Redesigning a minibinder against an SCP2 domain-containing protein

The target was an SCP2 domain-containing protein: MEKAKDKWIEIIAKLTELTQDNVLKWRITEVPYALKGFADVRIDAVYFSIYKGNHLRIYEKKKKETIMVNFSLETLWETSTVLDLVKSTMAEPDGISQWAFPKVEGLNNLLNAVKFQVTGVKDFLKKLTEE

The starting binder was: SLEEMLEEVKRLRKAVEELIRLAEEAAEEVRREIAAGGGDKEELKAILYNVMSILLYAVKFHDKLDDAIHEIKVAIRAQQ

Modelled complex:
């Protein structure tokens, strides 16, 4: 029997394949209210997709960690990738998460595939090879 | 109510901001004593460490209060 963590890694790998194949299409949106306004969190971009009736959201989250070094306070930023299910922006404009995927290996790969698709790098490279 | 809870957490955040200010002033005073060569240097460093530890926890607590305030604001908007 497959461990629950291995199942989630497989699911994320499948989403990555679908994204790379343009079957799963993503768009960049504004950071919604529920995700911003935290003093210790930085999110630069949020990506949305709809797949088989499910609204998927993925983004990079940077979280502040304050530590003491040599009698001084210093700030470090910890980066993580979040994938969750949300309602559409029409039904939930504040962007409240319905359910978050477990933090498993492969989430960063999915995010990179999403960025590659959305930023137009894939289309840019295609145009270069056609022209 | 969520609105009452929000105001209570905001008041607590303001009190923590004052604690941070006071801890910063205390740390600066201990640093001045060390620089002036006054007293037992190791004892002053131990005092400075304890004051800086208080400041560290206060900053972390302030971050948690900010998070709580935002979460309450999100919940209030979700009711509307």
């Amino acid at each position: 029997m497959e461990k629950a963590k291995d199942k989630w890694i497989e699911i994320i790998a499948k989403l990555t394949e679908l994204t790379q194949d343009n079957v799963l299409k993503w768009r960049i949106t504004e950071v919604p209210y529920a995700l911003k306004g935290f003093a210790d969190v930085r999110i630069d971009a949020v990506y949305f997709s709809i797949y088989k009736g499910n609204h998927l959201r993925i983004y990079e989250k940077k979280k502040k960690e304050t530590i003491m070094v040599n009698f001084s306070l210093e700030t470090l930023w910890e980066t993580s990738t979040v994938l969750d299910l949300v309602k559409s922006t029409m039904a939930e404009p504040d962007g409240i998460s319905q359910w978050a995927f477990p933090k498993v290996e492969g989430l960063n790969n999915l995010l990179n595939a999403v960025k590659f698709q959305v930023t137009g790098v894939k289309d840019f490279l295609k145009k270069l090879t056609e022209e | 109510s969520l609105e009452e809870m929000l105001e209570e957490v905001k008041r607590l955040r303001k009190a923590v901001e004052e604690l941070i200010r006071l801890a910063e002033e205390a740390a600066e005073e201990v640093r001045r004593e060390i620089a002036a060569g006054g007293g037992d240097k190791e004892e002053l460093k131990a005092i400075l460490y304890n004051v800086m530890s208080i400041l560290l926890y206060a900053v972390k607590f302030h971050d948690k209060l900010d998070d709580a305030i935002h979460e309450i604001k999100v919940a209030i908007r979700a009711q509307q």

All structures and outcomes here were computed by prediction, and none was measured in an assay.

The first candidate was M52→W, on the binder's second helix, where the methionine lay against target M68, F71, S72 and L73. Carrying it, the binder was predicted to bind far more weakly than the starting design. No reliable pose emerged, perhaps because a rigid indole could not fit where a flexible chain had.

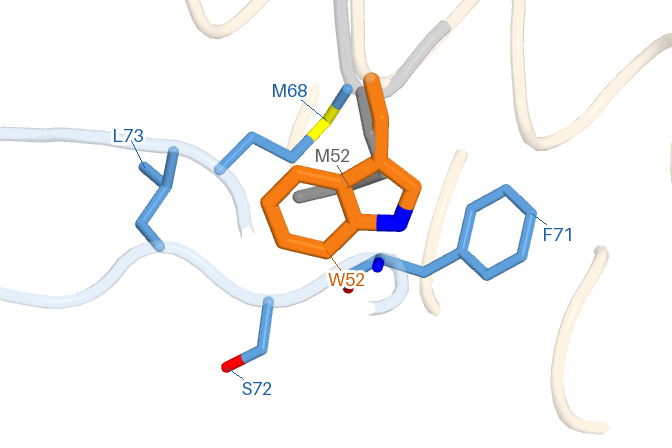
M52→W beside target M68, F71, S72 and L73, with the old side chain gray, the new one orange and target residues blue. These views use one predicted model apiece and draw its polar contacts as dashes; the description keeps to bonds found in a majority of the models.

D66→T, further along that helix, replaced an aspartate that only grazed target A39. Predicted engagement was greatly enhanced, and this became the current lead. The threonine and binder D63 now packed on A39, and binder D67 hydrogen-bonded to its backbone, though D67 lost a salt bridge to target K63. Removing a charge near target D40 and adding a methyl probably helped the helix settle against this loop.

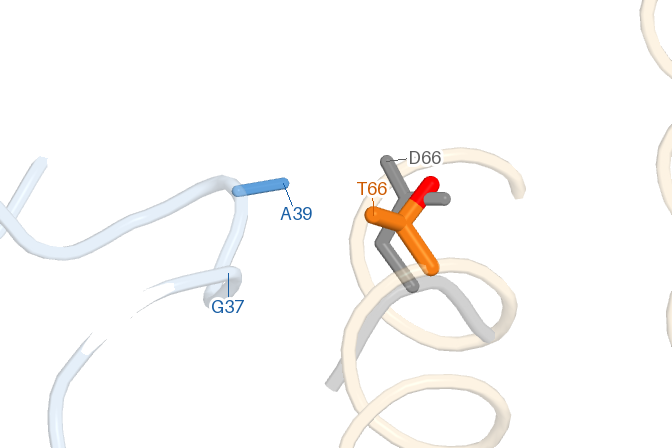
D66→T with target G37 and A39.

L48→E/H70→Y changed a leucine resting on target F71 and a histidine that lay along the target's Y33 to F38 stretch, hydrogen-bonding to its backbone. The pair was expected to weaken binding severely. The complex could not be modelled with confidence; either the charge beside F71 or the larger ring could have been responsible.

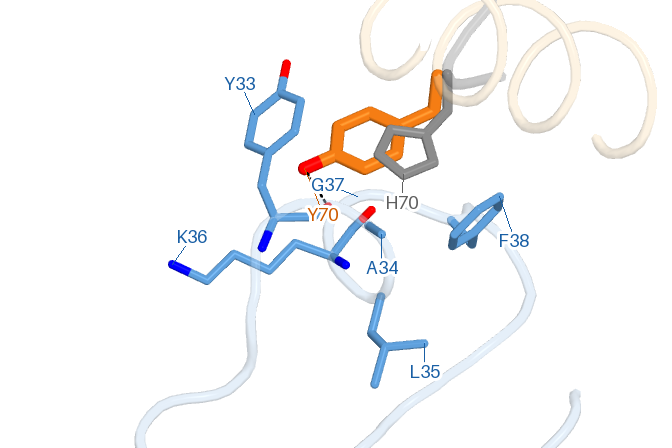
H70→Y with target Y33 through F38.

L56→F enlarged a leucine seated on target T66, I67 and L73. The prediction was a large loss of affinity. The phenylalanine kept those partners, but binder M52 lost target M68, D63 its salt bridge to target K64, and H70 its bond to target Y33. The ring seemed to fit only by disturbing the rest of the helix.

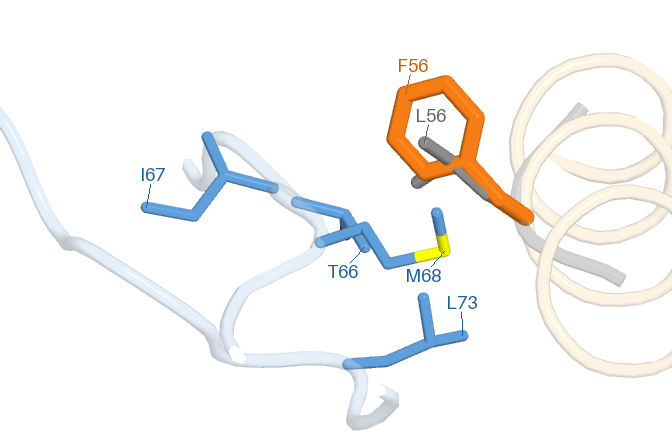
L56→F with target T66, I67, M68 and L73.

L48→R/R77→Y altered the leucine on target F71 and an arginine that packed on target Y33 and paired with D94. By the model's reckoning, this was a weaker binder than the current lead. Both new residues still reached those partners, but the salt bridge was gone. That loss, or the charge placed at 48, may have been the cost.

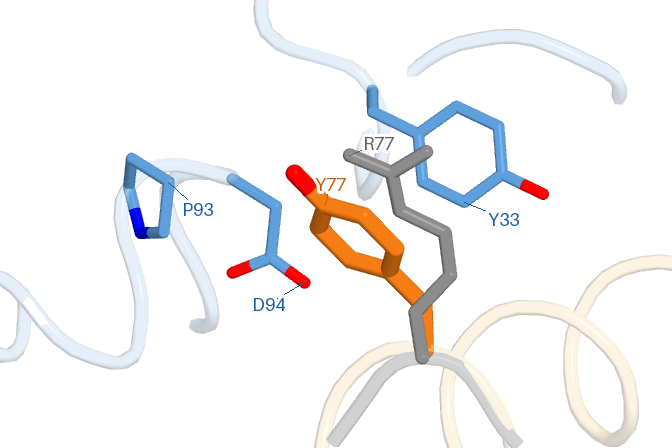
R77→Y with target Y33, P93 and D94.

L48→F/D63→E again changed the leucine on target F71, together with the aspartate touching target A39 and K64. With these, predicted binding was badly impaired. Their contacts survived, but E63 sat close to the like charge of target D40, while binder R31 and M52 both lost target F71. Repulsion and crowding were both plausible causes.

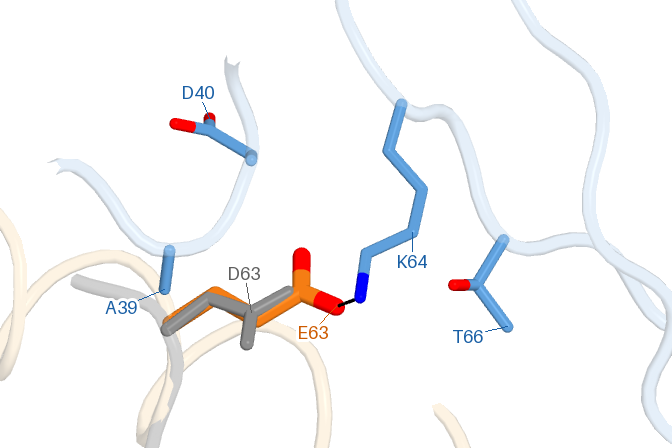
D63→E with target A39, D40, K64 and T66.

K45→R/L56→N took in a lysine that brushed target F71 and the leucine on target T66, I67 and L73. Engagement was likely to be much poorer, and no dependable pose was found. An amide would suit the leucine's largely nonpolar seat poorly, though the arginine's share could not be separated.

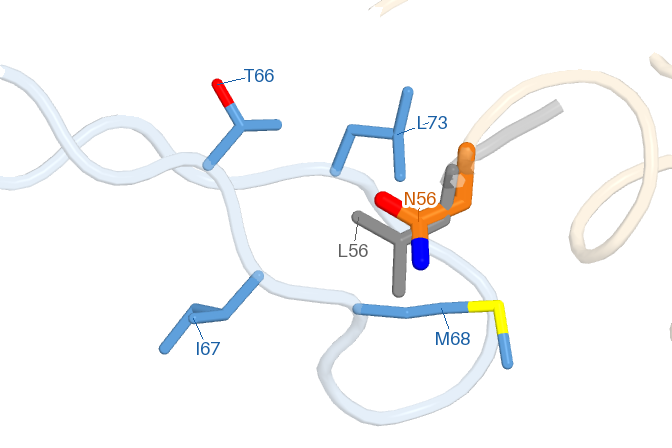
L56→N with target T66, I67, M68 and L73.

M52→Y/L55→I changed the methionine spanning target M68, F71, S72 and L73, and a leucine that also met L73. This was expected to weaken binding. The tyrosine kept only M68 and F71, the isoleucine scarcely reached L73, and binder R31 lost its hydrogen bond. Both new shapes apparently covered L73 less well.

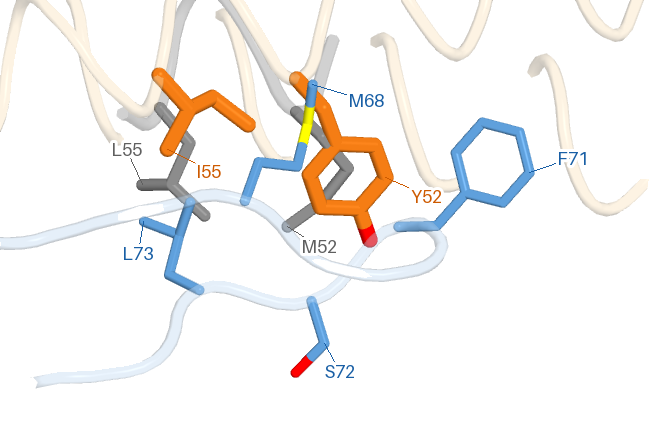
M52→Y/L55→I with target M68, F71, S72 and L73.

Y49→F/S53→N involved a tyrosine on target M68 and F71 and a serine at the fringe of M68. The prediction read as roughly neutral for affinity, and the current lead stayed. The phenylalanine made the same contacts and the asparagine remained peripheral, suggesting that the hydroxyl at 49 was dispensable.

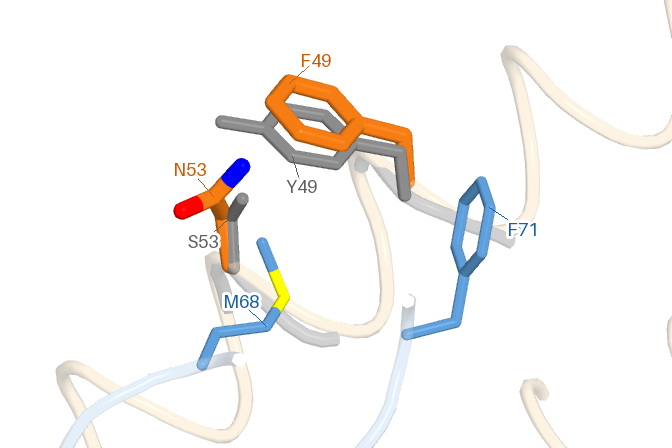
Y49→F/S53→N with target M68 and F71.

R31→Y/D67→S replaced a first-helix arginine bonded to the backbone of target F71, and an aspartate that packed on target F38 and bonded to the A39 backbone, close to D40. The model rated it a far weaker binder. The tyrosine made no lasting contact, and the serine kept F38 and bonded to D40 but gave up A39. The lost backbone bonds probably outweighed any relief of repulsion.

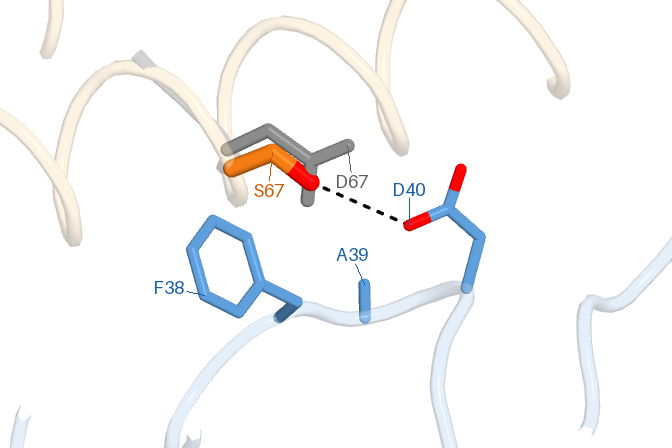
D67→S with target F38, A39 and D40.

H70→N changed just the histidine, which packed from target Y33 to F38 and bonded to the backbone of Y33 and K36. Carrying it, the binder was impaired in predicted binding. The asparagine retained the K36 bond and packing on G37 and F38 but lost Y33, so it was probably too small to span the site.

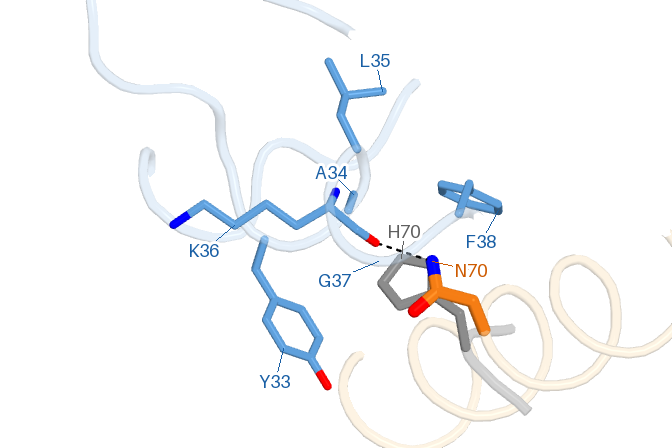
H70→N with target Y33 through F38.

R31→K/D67→N returned to the arginine on the backbone of target F71 and the aspartate beside target F38, A39 and D40. Engagement was predicted to improve, and the pair joined D66→T in the current lead. The lysine hardly touched F71, but the asparagine kept F38 and the A39 bond while adding a hydrogen bond to D40. Turning repulsion into a bond was the likelier source of the gain, although neither change was tried alone.

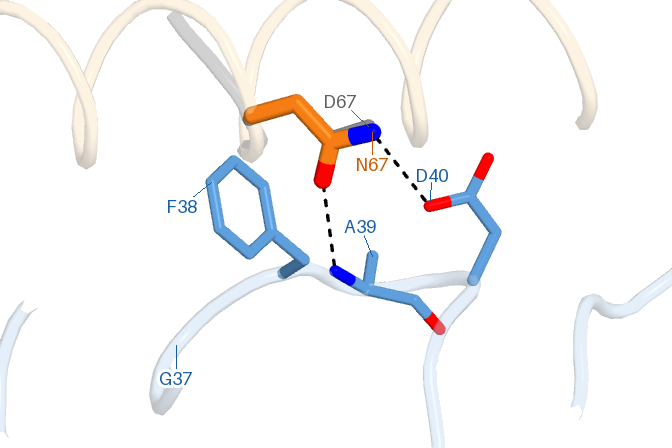
D67→N with target G37, F38, A39 and D40.

Y49→R/L55→V changed the tyrosine on target M68 and F71 and the leucine on target L73. It was expected to weaken binding greatly. No convincing pose was obtained; a charge in place of the ring and a shorter chain at 55 might each have spoiled the hydrophobic packing.

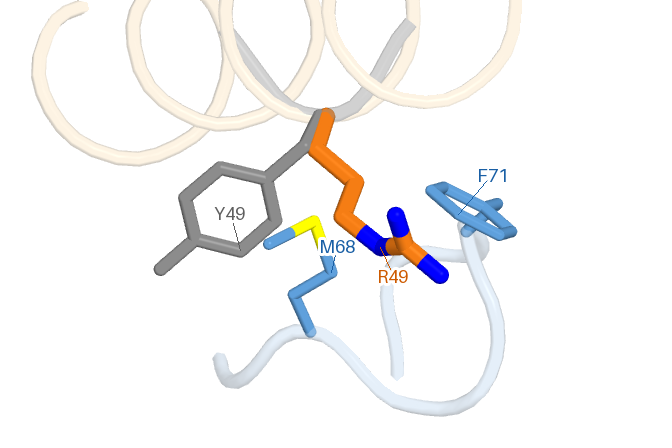
Y49→R, laid onto the earlier design's pose, with target M68 and F71.

D63→Y/H70→F replaced the aspartate paired with target K64 and the histidine bonded to the backbone of target Y33, A34 and K36. The computed effect was strongly affinity-reducing. The tyrosine met D40 and K64, with a hydrogen bond instead of the salt bridge. The phenylalanine still packed, but its ring could not make the histidine's hydrogen bonds, which likely contributed to the loss.

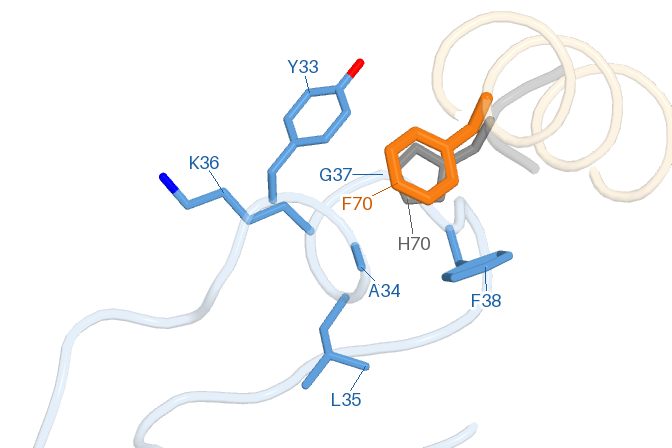
H70→F with target Y33 through F38.

Y49→H/E71→F changed the tyrosine on target M68 and F71 and a glutamate lying on target F38. By the model's reckoning, it bound more weakly than the current lead. The binder's new phenylalanine still met F38, while the histidine kept only M68. A smaller, more polar ring at 49 may have suited that patch less well.

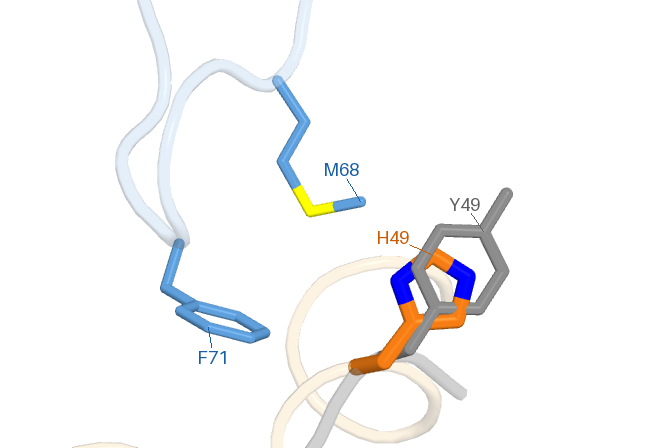
Y49→H with target M68 and F71.

K14→E/K45→E reversed the charges of a first-helix lysine with no stable target contact and the lysine skimming target F71. Carrying both, the binder improved in predicted binding and became the current lead. E45 packed on F71 and binder K31 now bonded to that residue's backbone, while E14 stayed clear of the target. The new contacts pointed toward 45, but a broader charge effect could not be excluded.

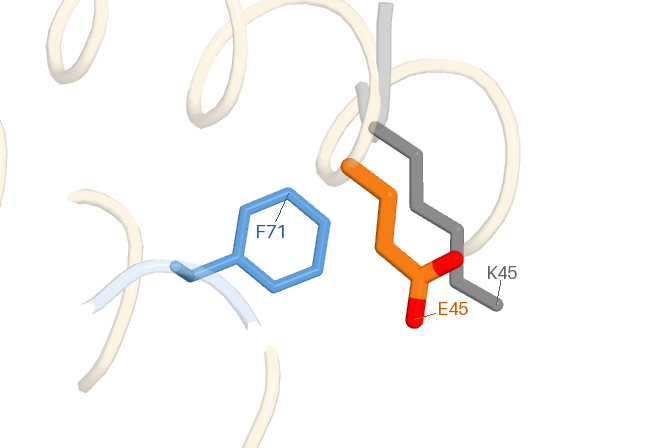
K45→E with target F71.

L56→A/R77→F changed the leucine on target T66, I67 and L73 and the arginine on target Y33 and D94. Predicted engagement fell sharply. The alanine only just reached L73, the phenylalanine held no consistent contact, and binder V74 lost target I96. Giving up both the packing and the salt bridge probably explained the drop.

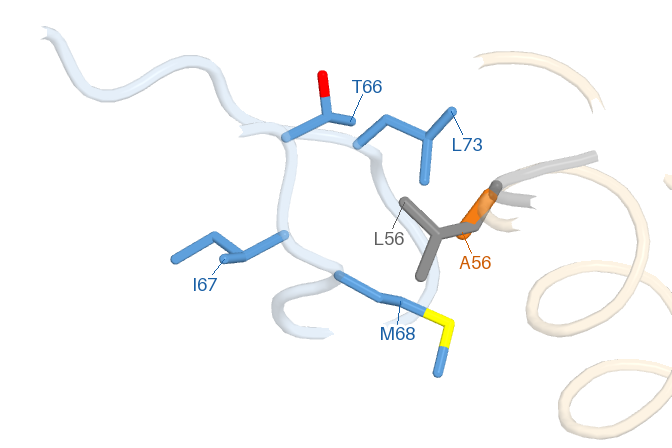
L56→A with target T66, I67, M68 and L73.

The best design overall carried K14→E/R31→K/K45→E/D66→T/D67→N, had a confidently modelled interface, and was predicted to bind far better than the start: SLEEMLEEVKRLREAVEELIRLAEEAAEEVKREIAAGGGDKEELEAILYNVMSILLYAVKFHDKLTNAIHEIKVAIRAQQ

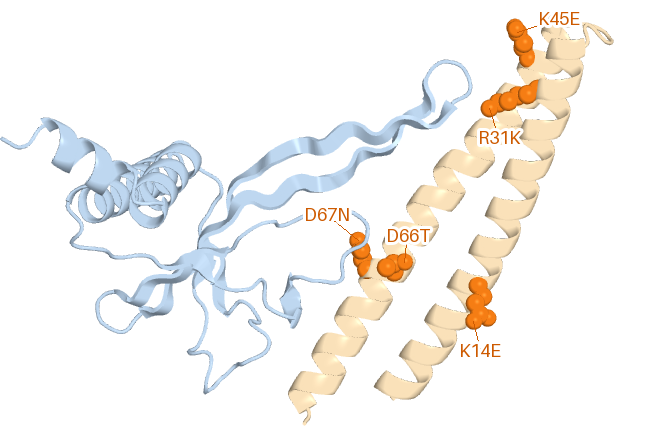
The final complex, with the target pale blue, the binder pale orange and side chains that differ from the start as orange spheres.

Overall, the predictions favored a binder whose second helix laid well-fitted hydrophobic side chains over target T66, I67, M68, F71 and L73: methionine at 52, leucines at 48, 55 and 56, and tyrosine or phenylalanine at 49. Extra bulk at 52 or 56 hurt even alone, and candidates that shortened these hydrophobic residues or made them polar also lost, though always alongside another change. At the edge, lysine at 31 and glutamate at 45 met target F71 in the best design.

Near target A39 and D40, the predictions favored neutral residues over aspartates: threonine at 66 for packing, and asparagine at 67 to bond with both. They favored keeping histidine at 70, which combined packing with backbone hydrogen bonds, and the salt bridges from D63 to target K64 and R77 to target D94. Binder K60, paired with target E65, and V74, on target Y33, A34 and I96, also carried the interface but were never varied. The things to avoid were larger rings in snug sites, added negative charge close to D40, and aromatics in place of charged or hydrogen-bonding partners.